Interviewer: The target is a Rad60/SUMO-like domain-containing protein from Malvaceae, possibly just one domain of it: MTKIKGLSRVKEEDPIVVKVQGQTQANTLNYWMGRNTPLRFLMLDYCERTGAVFEYTRFHVDGLRISSTKTPHDLEMEDGDIIDANSNQSGG

The starting nanobody, numbered sequentially along its chain, is: QVQLQESGGGLVQAGGSLRLSCAASGSLSGFSFVGWYRQAPGKQREFVAISYKDLTDYAGSVKGRFTISRDNAKNTVYLQMNSLEPEDTAVYYCNVSSPDSGYWGQGTQVTVSA

Predicted complex (target, then binder):
Amino acid sequence: MTKIKGLSRVKEEDPIVVKVQGQTQANTLNYWMGRNTPLRFLMLDYCERTGAVFEYTRFHVDGLRISSTKTPHDLEMEDGDIIDANSNQSGG
Amino acid sequence: QVQLQESGGGLVQAGGSLRLSCAASGSLSGFSFVGWYRQAPGKQREFVAISYKDLTDYAGSVKGRFTISRDNAKNTVYLQMNSLEPEDTAVYYCNVSSPDSGYWGQGTQVTVSA
Repeated sequence: MTKIKGLSRVKEEDPIVVKVQGQTQANTLNYWMGRNTPLRFLMLDYCERTGAVFEYTRFHVDGLRISSTKTPHDLEMEDGDIIDANSNQSGG
Repeated sequence: QVQLQESGGGLVQAGGSLRLSCAASGSLSGFSFVGWYRQAPGKQREFVAISYKDLTDYAGSVKGRFTISRDNAKNTVYLQMNSLEPEDTAVYYCNVSSPDSGYWGQGTQVTVSA
């Protein structure tokens, strides 16, 4: 990759892959996300596919809890970045 | 691979309406999300609307004026745009995605004149 003044790759890398990593490696899913797509829909789909309850599932990037209204752009995410999903629900 | 064909863009006067269509070359049933995004000249692409199952969400600037819908039999996603304003002028992009899959259309120009 050539480093030059005014490189615009940051704005136009699209789509990016966001990996959602659950409490087990079996619950890891890779999402192709537009950089300006709200993460809420990724979170909803993840919970549906893994059987997690959305209201009791928390998502983190680098240990910081993220709001479902944020986009990958808002969080400065890059291709291949990881969201950690953790559910604290009990019972089933 | 899936190809997306957008149509319905064009020139319209402020206060007018347009209906955008996005036809997929394959079944949409394999994708979780369908959505619309737009990019005005000199600005970043921004979220407009998304649909996941029976749920929808819209950017605040278009709520109440735009409606996303889909026709599963035709593998087509629509964006009904009412009460158009000059600030809605942009290239509109269709998007479909699910885990391990995501595609964008090439865009259709919408121009709203005062």

Designer: The structures are all predicted, and every verdict on binding comes from computing their interfaces, not from measurement.

Interviewer: The first candidate has alanine in place of Asp57, in the binder's CDR2. What happens?

Designer: It is predicted to bind more tightly. Asp57 forms a salt bridge with the target's Arg40 and lies against Phe41. Alanine gives up the bridge but touches both Pro38 and Phe41, and the binder's framework contacts shift. A small nonpolar group may suit this patch better than a charge. Ala57 enters the working design.

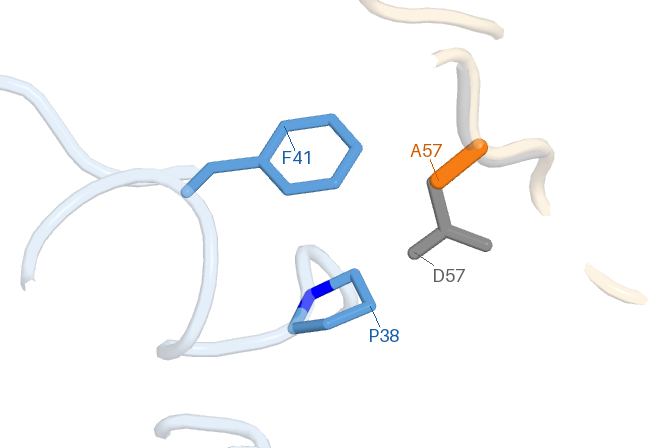
Alanine in place of Asp57 near target Pro38 and Phe41, with the old binder laid onto the new pose, the old side chain gray, the new one orange and target residues blue. Here and below, any dashes link polar atoms that lie close in one sampled model; a bond that most other predictions lack is treated as absent in the text.

Interviewer: What about valine in place of Ile50 in CDR2, with leucine in place of Pro99 in CDR3?

Designer: The pair is expected to enhance affinity. Valine keeps the target's Thr37 but lets go of Phe41, while leucine meets the same Leu29, Tyr31 and Arg49 as proline. Elsewhere, binder Phe33 gains target Met33 and Leu42, and binder Tyr52 gains a hydrogen bond to target Asp45. Neither change can be credited alone, and both carry forward.

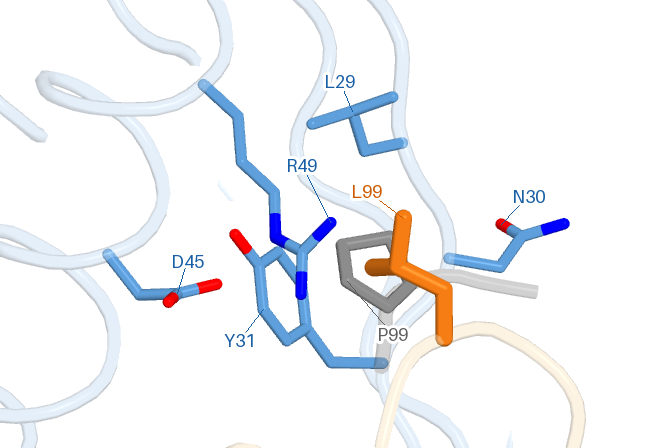
Leucine in place of Pro99, with target Leu29, Asn30, Tyr31, Asp45 and Arg49.

Interviewer: And alanine in place of Ser51 in CDR2, with glutamate in place of Leu99?

Designer: That is a predicted loss. The binder adopts a different pose, in which position 51 loses its faint contact with target Phe41. Glutamate leaves the target's Leu29, Tyr31 and Arg49 and only grazes Thr69. A charge may be a poor substitute on that largely nonpolar surface, though the alanine could contribute.

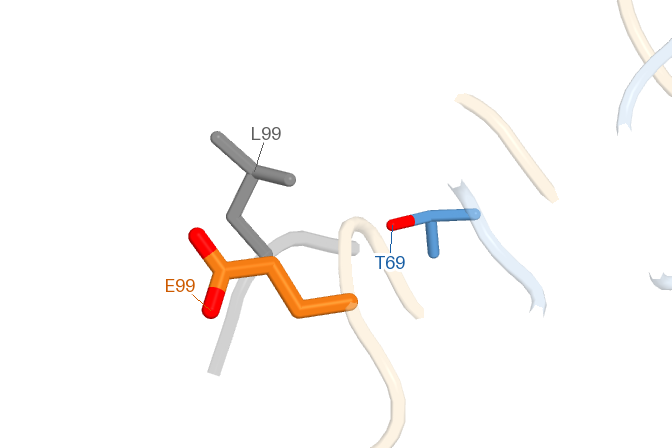
Glutamate in place of Leu99 near target Thr69, with the old binder laid onto the new pose.

Interviewer: Suppose the binder has phenylalanine in place of Ala57 and tryptophan in place of Ser97, in CDR3.

Designer: It is far less likely to bind, by the model, which finds no reliable arrangement for the complex. In the working design, Ala57 rests against target Pro38, and Ser97 touches target Trp32 and hydrogen-bonds to its backbone. Either large ring might crowd its site.

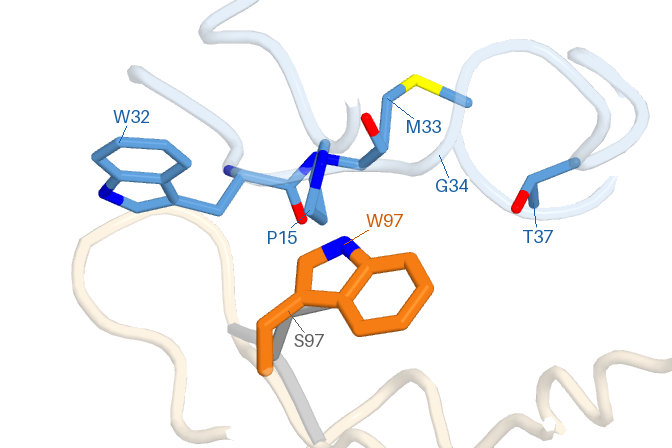
Tryptophan in place of Ser97, laid onto the earlier design's pose, with target Pro15, Trp32, Met33, Gly34 and Thr37.

Interviewer: At the same positions, how do arginine in place of Ala57 and aspartate in place of Ser97 fare?

Designer: They are expected to reduce affinity sharply. With no trustworthy pose, the new contacts are unknown. Burying charges beside the target's Pro38 and Trp32 could be costly, but I cannot separate the two effects.

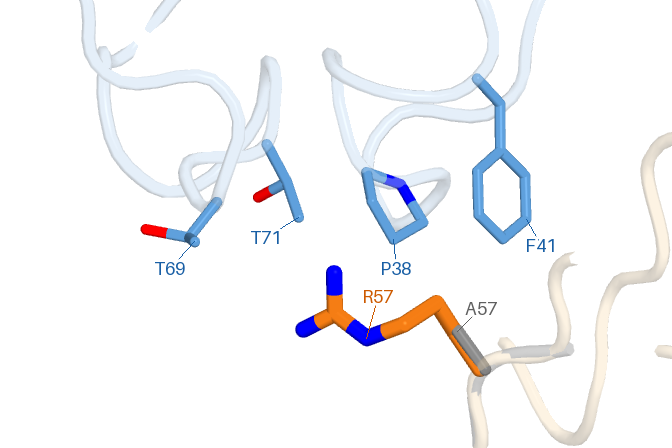
Arginine in place of Ala57, laid onto the earlier design's pose, with target Pro38, Phe41, Thr69 and Thr71.

Interviewer: What does aspartate in place of Ser98 do on its own?

Designer: It brings a large predicted loss. Ser98, in CDR3, shares a backbone-to-backbone hydrogen bond with Trp32 on a target strand, whereas the aspartate candidate cannot be placed with confidence. Aspartate has a backbone too, so I suspect its charged side chain fits badly this close to the strand.

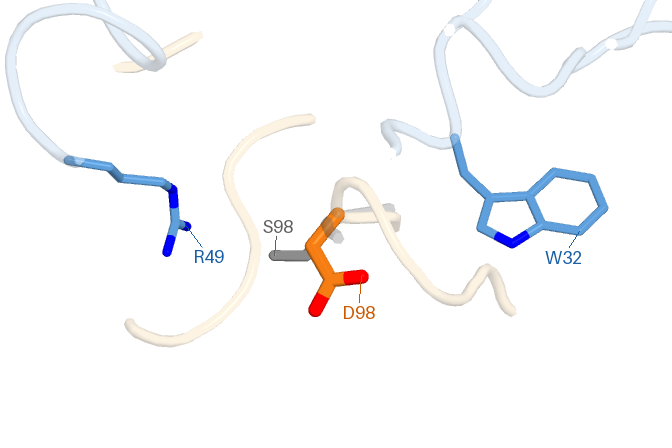
Aspartate in place of Ser98, laid onto the earlier design's pose, with target Trp32 and Arg49.

Interviewer: Take leucine in place of Phe33 in CDR1, with tryptophan in place of Asp100 in CDR3.

Designer: That candidate is predicted to bind far more weakly, and its docking is uncertain. Phe33 normally nestles among the target's Tyr31, Met33, Phe41 and Leu42, while Asp100 pairs its backbone with target Asn30. Leucine may underfill the hydrophobic site, tryptophan may disturb the loop, or both.

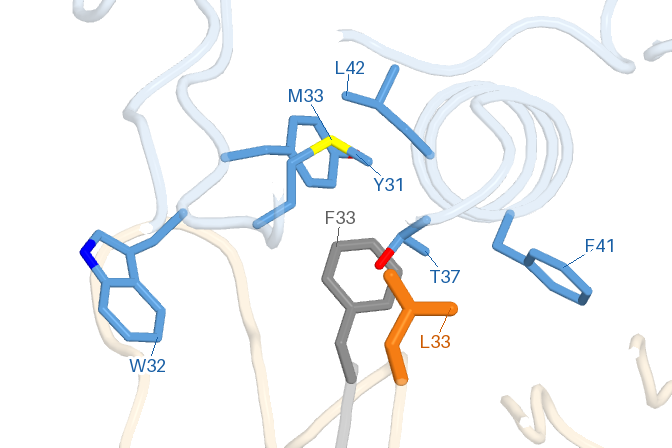
Leucine in place of Phe33, with target Tyr31, Trp32, Met33, Thr37, Phe41 and Leu42.

Interviewer: How about threonine in place of both Ser97 and Ser98?

Designer: Predicted affinity is about the same. Thr97 reproduces serine's contact and hydrogen bond with target Trp32, while Thr98 has no consistent partner. The backbone bond at 98 therefore seems dispensable here, and its loss alone would not explain the aspartate result. The serines stay.

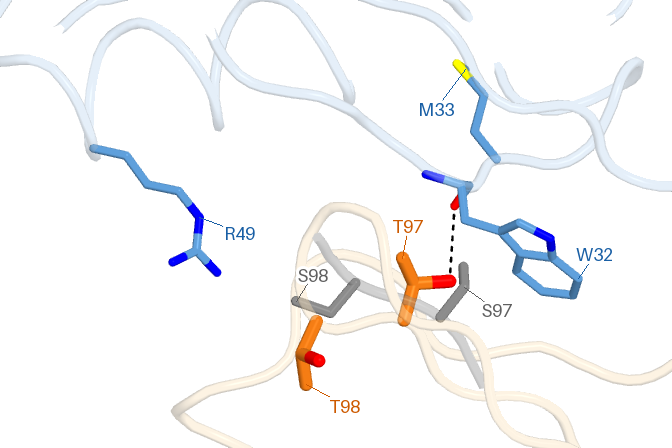
Threonines in place of Ser97 and Ser98, with target Trp32, Met33 and Arg49.

Interviewer: And phenylalanine in place of Asp100?

Designer: By the model, binding becomes much less likely. The ring leans against target Asn30, but the backbone hydrogen bond to that residue disappears, as does the bond from binder Tyr52 to target Asp45. A bulky aromatic here may unseat the binder, which would also fit the earlier candidate containing Trp100.

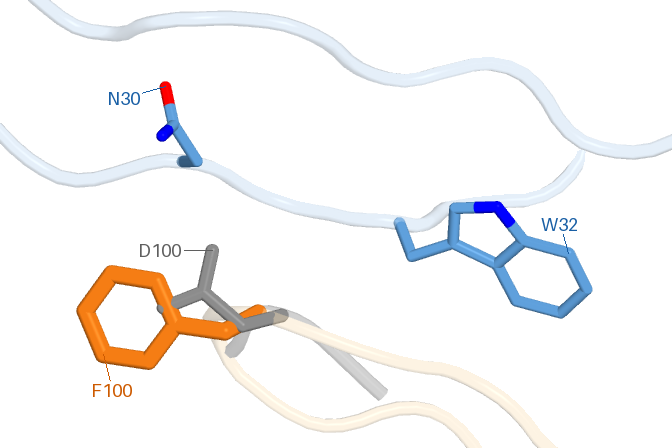
Phenylalanine in place of Asp100, with target Asn30 and Trp32.

Interviewer: What follows from methionine in place of Ser97?

Designer: Expected affinity hardly moves. Methionine surrenders the hydrogen bond to the target's Trp32 backbone and instead touches Pro15, Trp32 and Met33. Nonpolar contact apparently compensates, so this position need not be small or polar. The working design keeps serine.

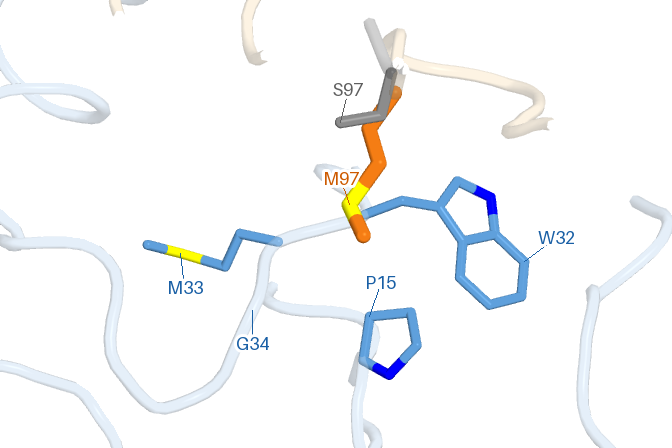
Methionine in place of Ser97, with target Pro15, Trp32, Met33 and Gly34.

Interviewer: Further along CDR3, what about tryptophan in place of Gly102?

Designer: This is a predicted gain. Glycine only brushes target Trp32, whereas tryptophan spreads across Pro15, Trp32, Met33 and Gly34. The binder's Trp104 loses its contact with Pro15, but the broad new ring seems to cover this nonpolar patch more fully. Trp102 joins the working design.

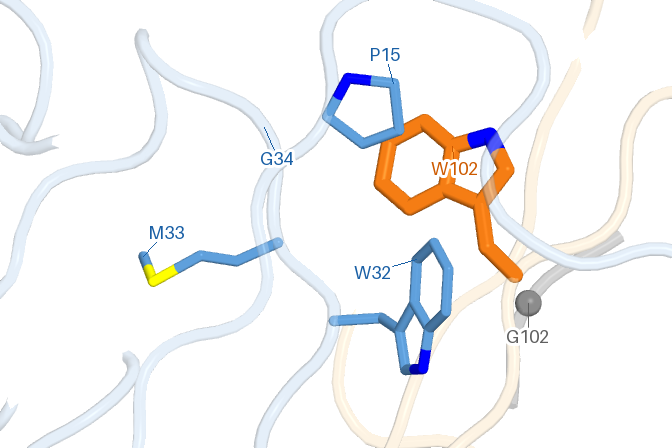
Tryptophan in place of Gly102, with the old binder laid onto the new pose, beside target Pro15, Trp32, Met33 and Gly34.

Interviewer: In CDR2, how does isoleucine in place of Leu55 compare?

Designer: It is predicted to bind much more weakly. Both side chains sit against target Phe41, so the contacts do not explain the drop. Isoleucine branches closer to the backbone and might strain the loop, but that is conjecture.

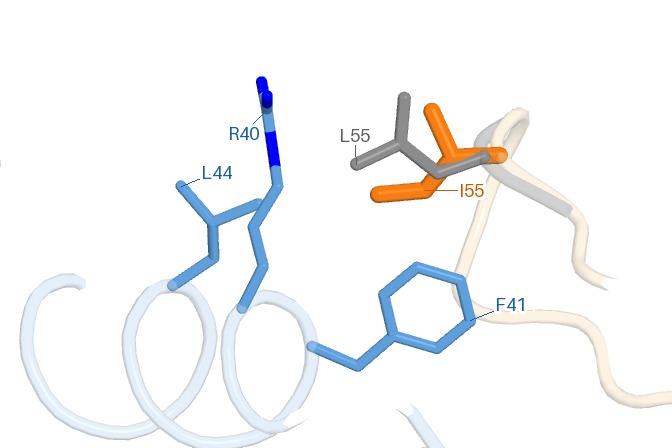
Isoleucine in place of Leu55, with target Arg40, Phe41 and Leu44.

Interviewer: What of glutamate in place of Asp100?

Designer: The prediction is essentially unchanged. In the current working design, Asp100 only skims the target's Asn30 and Trp32. Glutamate restores the backbone hydrogen bond to Asn30 without evident benefit, so that bond seems not to be decisive. It is not adopted.

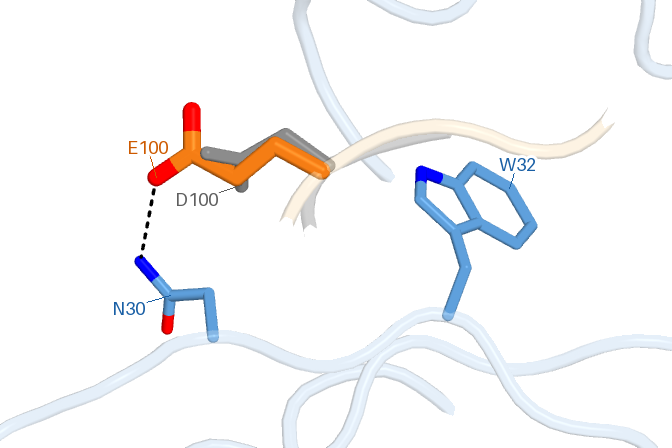
Glutamate in place of Asp100, with target Asn30 and Trp32.

Interviewer: Consider lysine in place of Gly30 in CDR1, with arginine in place of Ser98.

Designer: Together they are expected to reduce affinity greatly, leaving no dependable pose. Gly30 lies at the fringe of target Arg49, and Ser98 bonds to the target's Trp32 backbone. Long positive side chains could crowd the site or repel Arg49, though either change might be responsible.

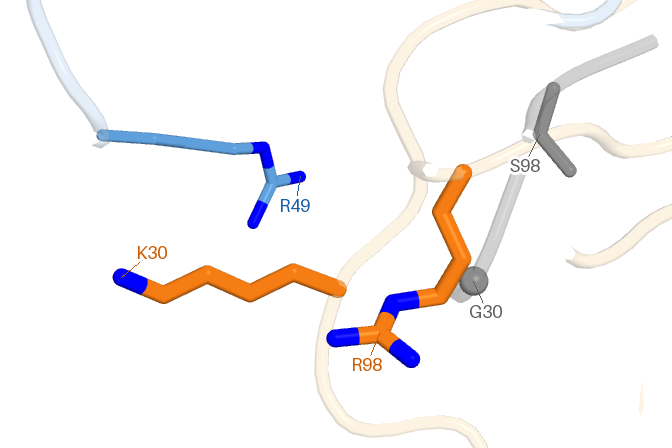
Arginine in place of Ser98 and lysine in place of Gly30, with target Arg49.

Interviewer: And serine in place of Gly30, with glycine in place of Asp100?

Designer: This candidate is more likely to bind, by the model. Both positions remain marginal, 30 near target Arg49 and 100 near Asn30 and Trp32. The gains appear in the framework, where binder Gln44 reaches target Lys11 and binder Phe47 touches target Glu12 and forms a backbone hydrogen bond with it. Binder Ser97 loses some contact with target Trp32. The pair may let the nanobody settle differently, and both changes are kept.

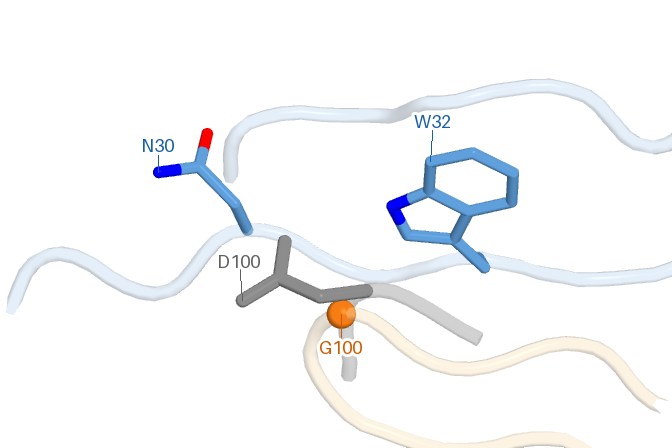
Glycine in place of Asp100, with target Asn30 and Trp32.

Interviewer: What happens with phenylalanine in place of Tyr52, in CDR2?

Designer: Predicted binding weakens. The ring still meets the target's Phe41, Leu44 and Asp45, but without the hydroxyl, the hydrogen bonds to Asp45 and Glu48 vanish. Framework contacts with target Glu12 and a salt bridge to Glu13 go too. The hydroxyl probably helps anchor the binder on this acidic helix.

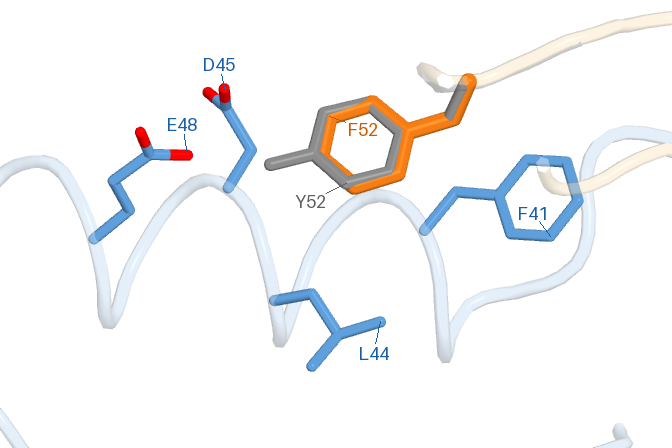
Phenylalanine in place of Tyr52, with target Phe41, Leu44, Asp45 and Glu48.

Interviewer: And phenylalanine in place of Trp102?

Designer: That is expected to reduce affinity. The smaller ring retains the target's Pro15 and Trp32 but misses Met33 and Gly34. Binder Val50 picks up target Phe41, yet binder Tyr37 and Arg45 lose target Glu13. Tryptophan's extra reach appears to matter, so it stays.

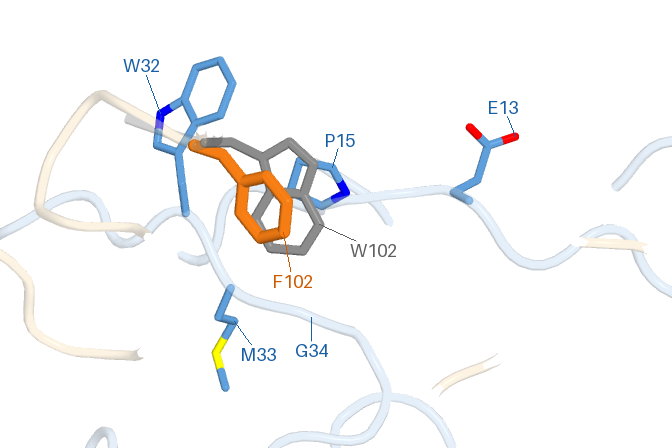
Phenylalanine in place of Trp102, with target Glu13, Pro15, Trp32, Met33 and Gly34.

Interviewer: Which design comes out best overall?

Designer: The one carrying Ser30, Val50, Ala57, Leu99, Gly100 and Trp102. Its interface is modelled with confidence, and it is predicted to bind far more tightly than the starting nanobody.

Its sequence is: QVQLQESGGGLVQAGGSLRLSCAASGSLSSFSFVGWYRQAPGKQREFVAVSYKDLTAYAGSVKGRFTISRDNAKNTVYLQMNSLEPEDTAVYYCNVSSLGSWYWGQGTQVTVSA

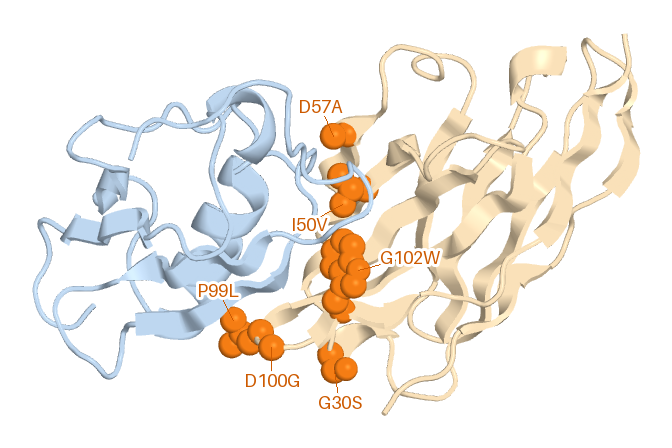
The whole final complex, with the target pale blue, the binder pale orange and side chains that differ from the start as orange spheres.

Interviewer: So what does this target want from a binder?

Designer: The predictions favor nonpolar coverage of its strand and helix, edged with polar bonds. On the strand side, that means tryptophan at binder position 102 over target Pro15 and Trp32 through Gly34, and leucine at 99 against target Leu29 and Tyr31. Binder Phe33 sits between strand and helix, although its role is never isolated.

Along the helix, they favor tyrosine at 52 for the target's Asp45 and Glu48, leucine at 55 against Phe41, and alanine at 57 beside Pro38. Binder Ser32 and Lys53 add polar links to that helix, while the framework holds the target's loop from Lys11 to Glu13.

Binder position 97 tolerates serine, threonine or methionine, and 98 serine or threonine, while 100 accepts glycine or an acidic residue. The predictions argue against aspartate at 98, an aromatic at 100, isoleucine at 55, and phenylalanine at 52 or 102. On the less certain evidence of paired changes, they also discourage bulk or positive charge at 57, tryptophan or aspartate at 97, glutamate at 99, and positive charges at 30 and 98.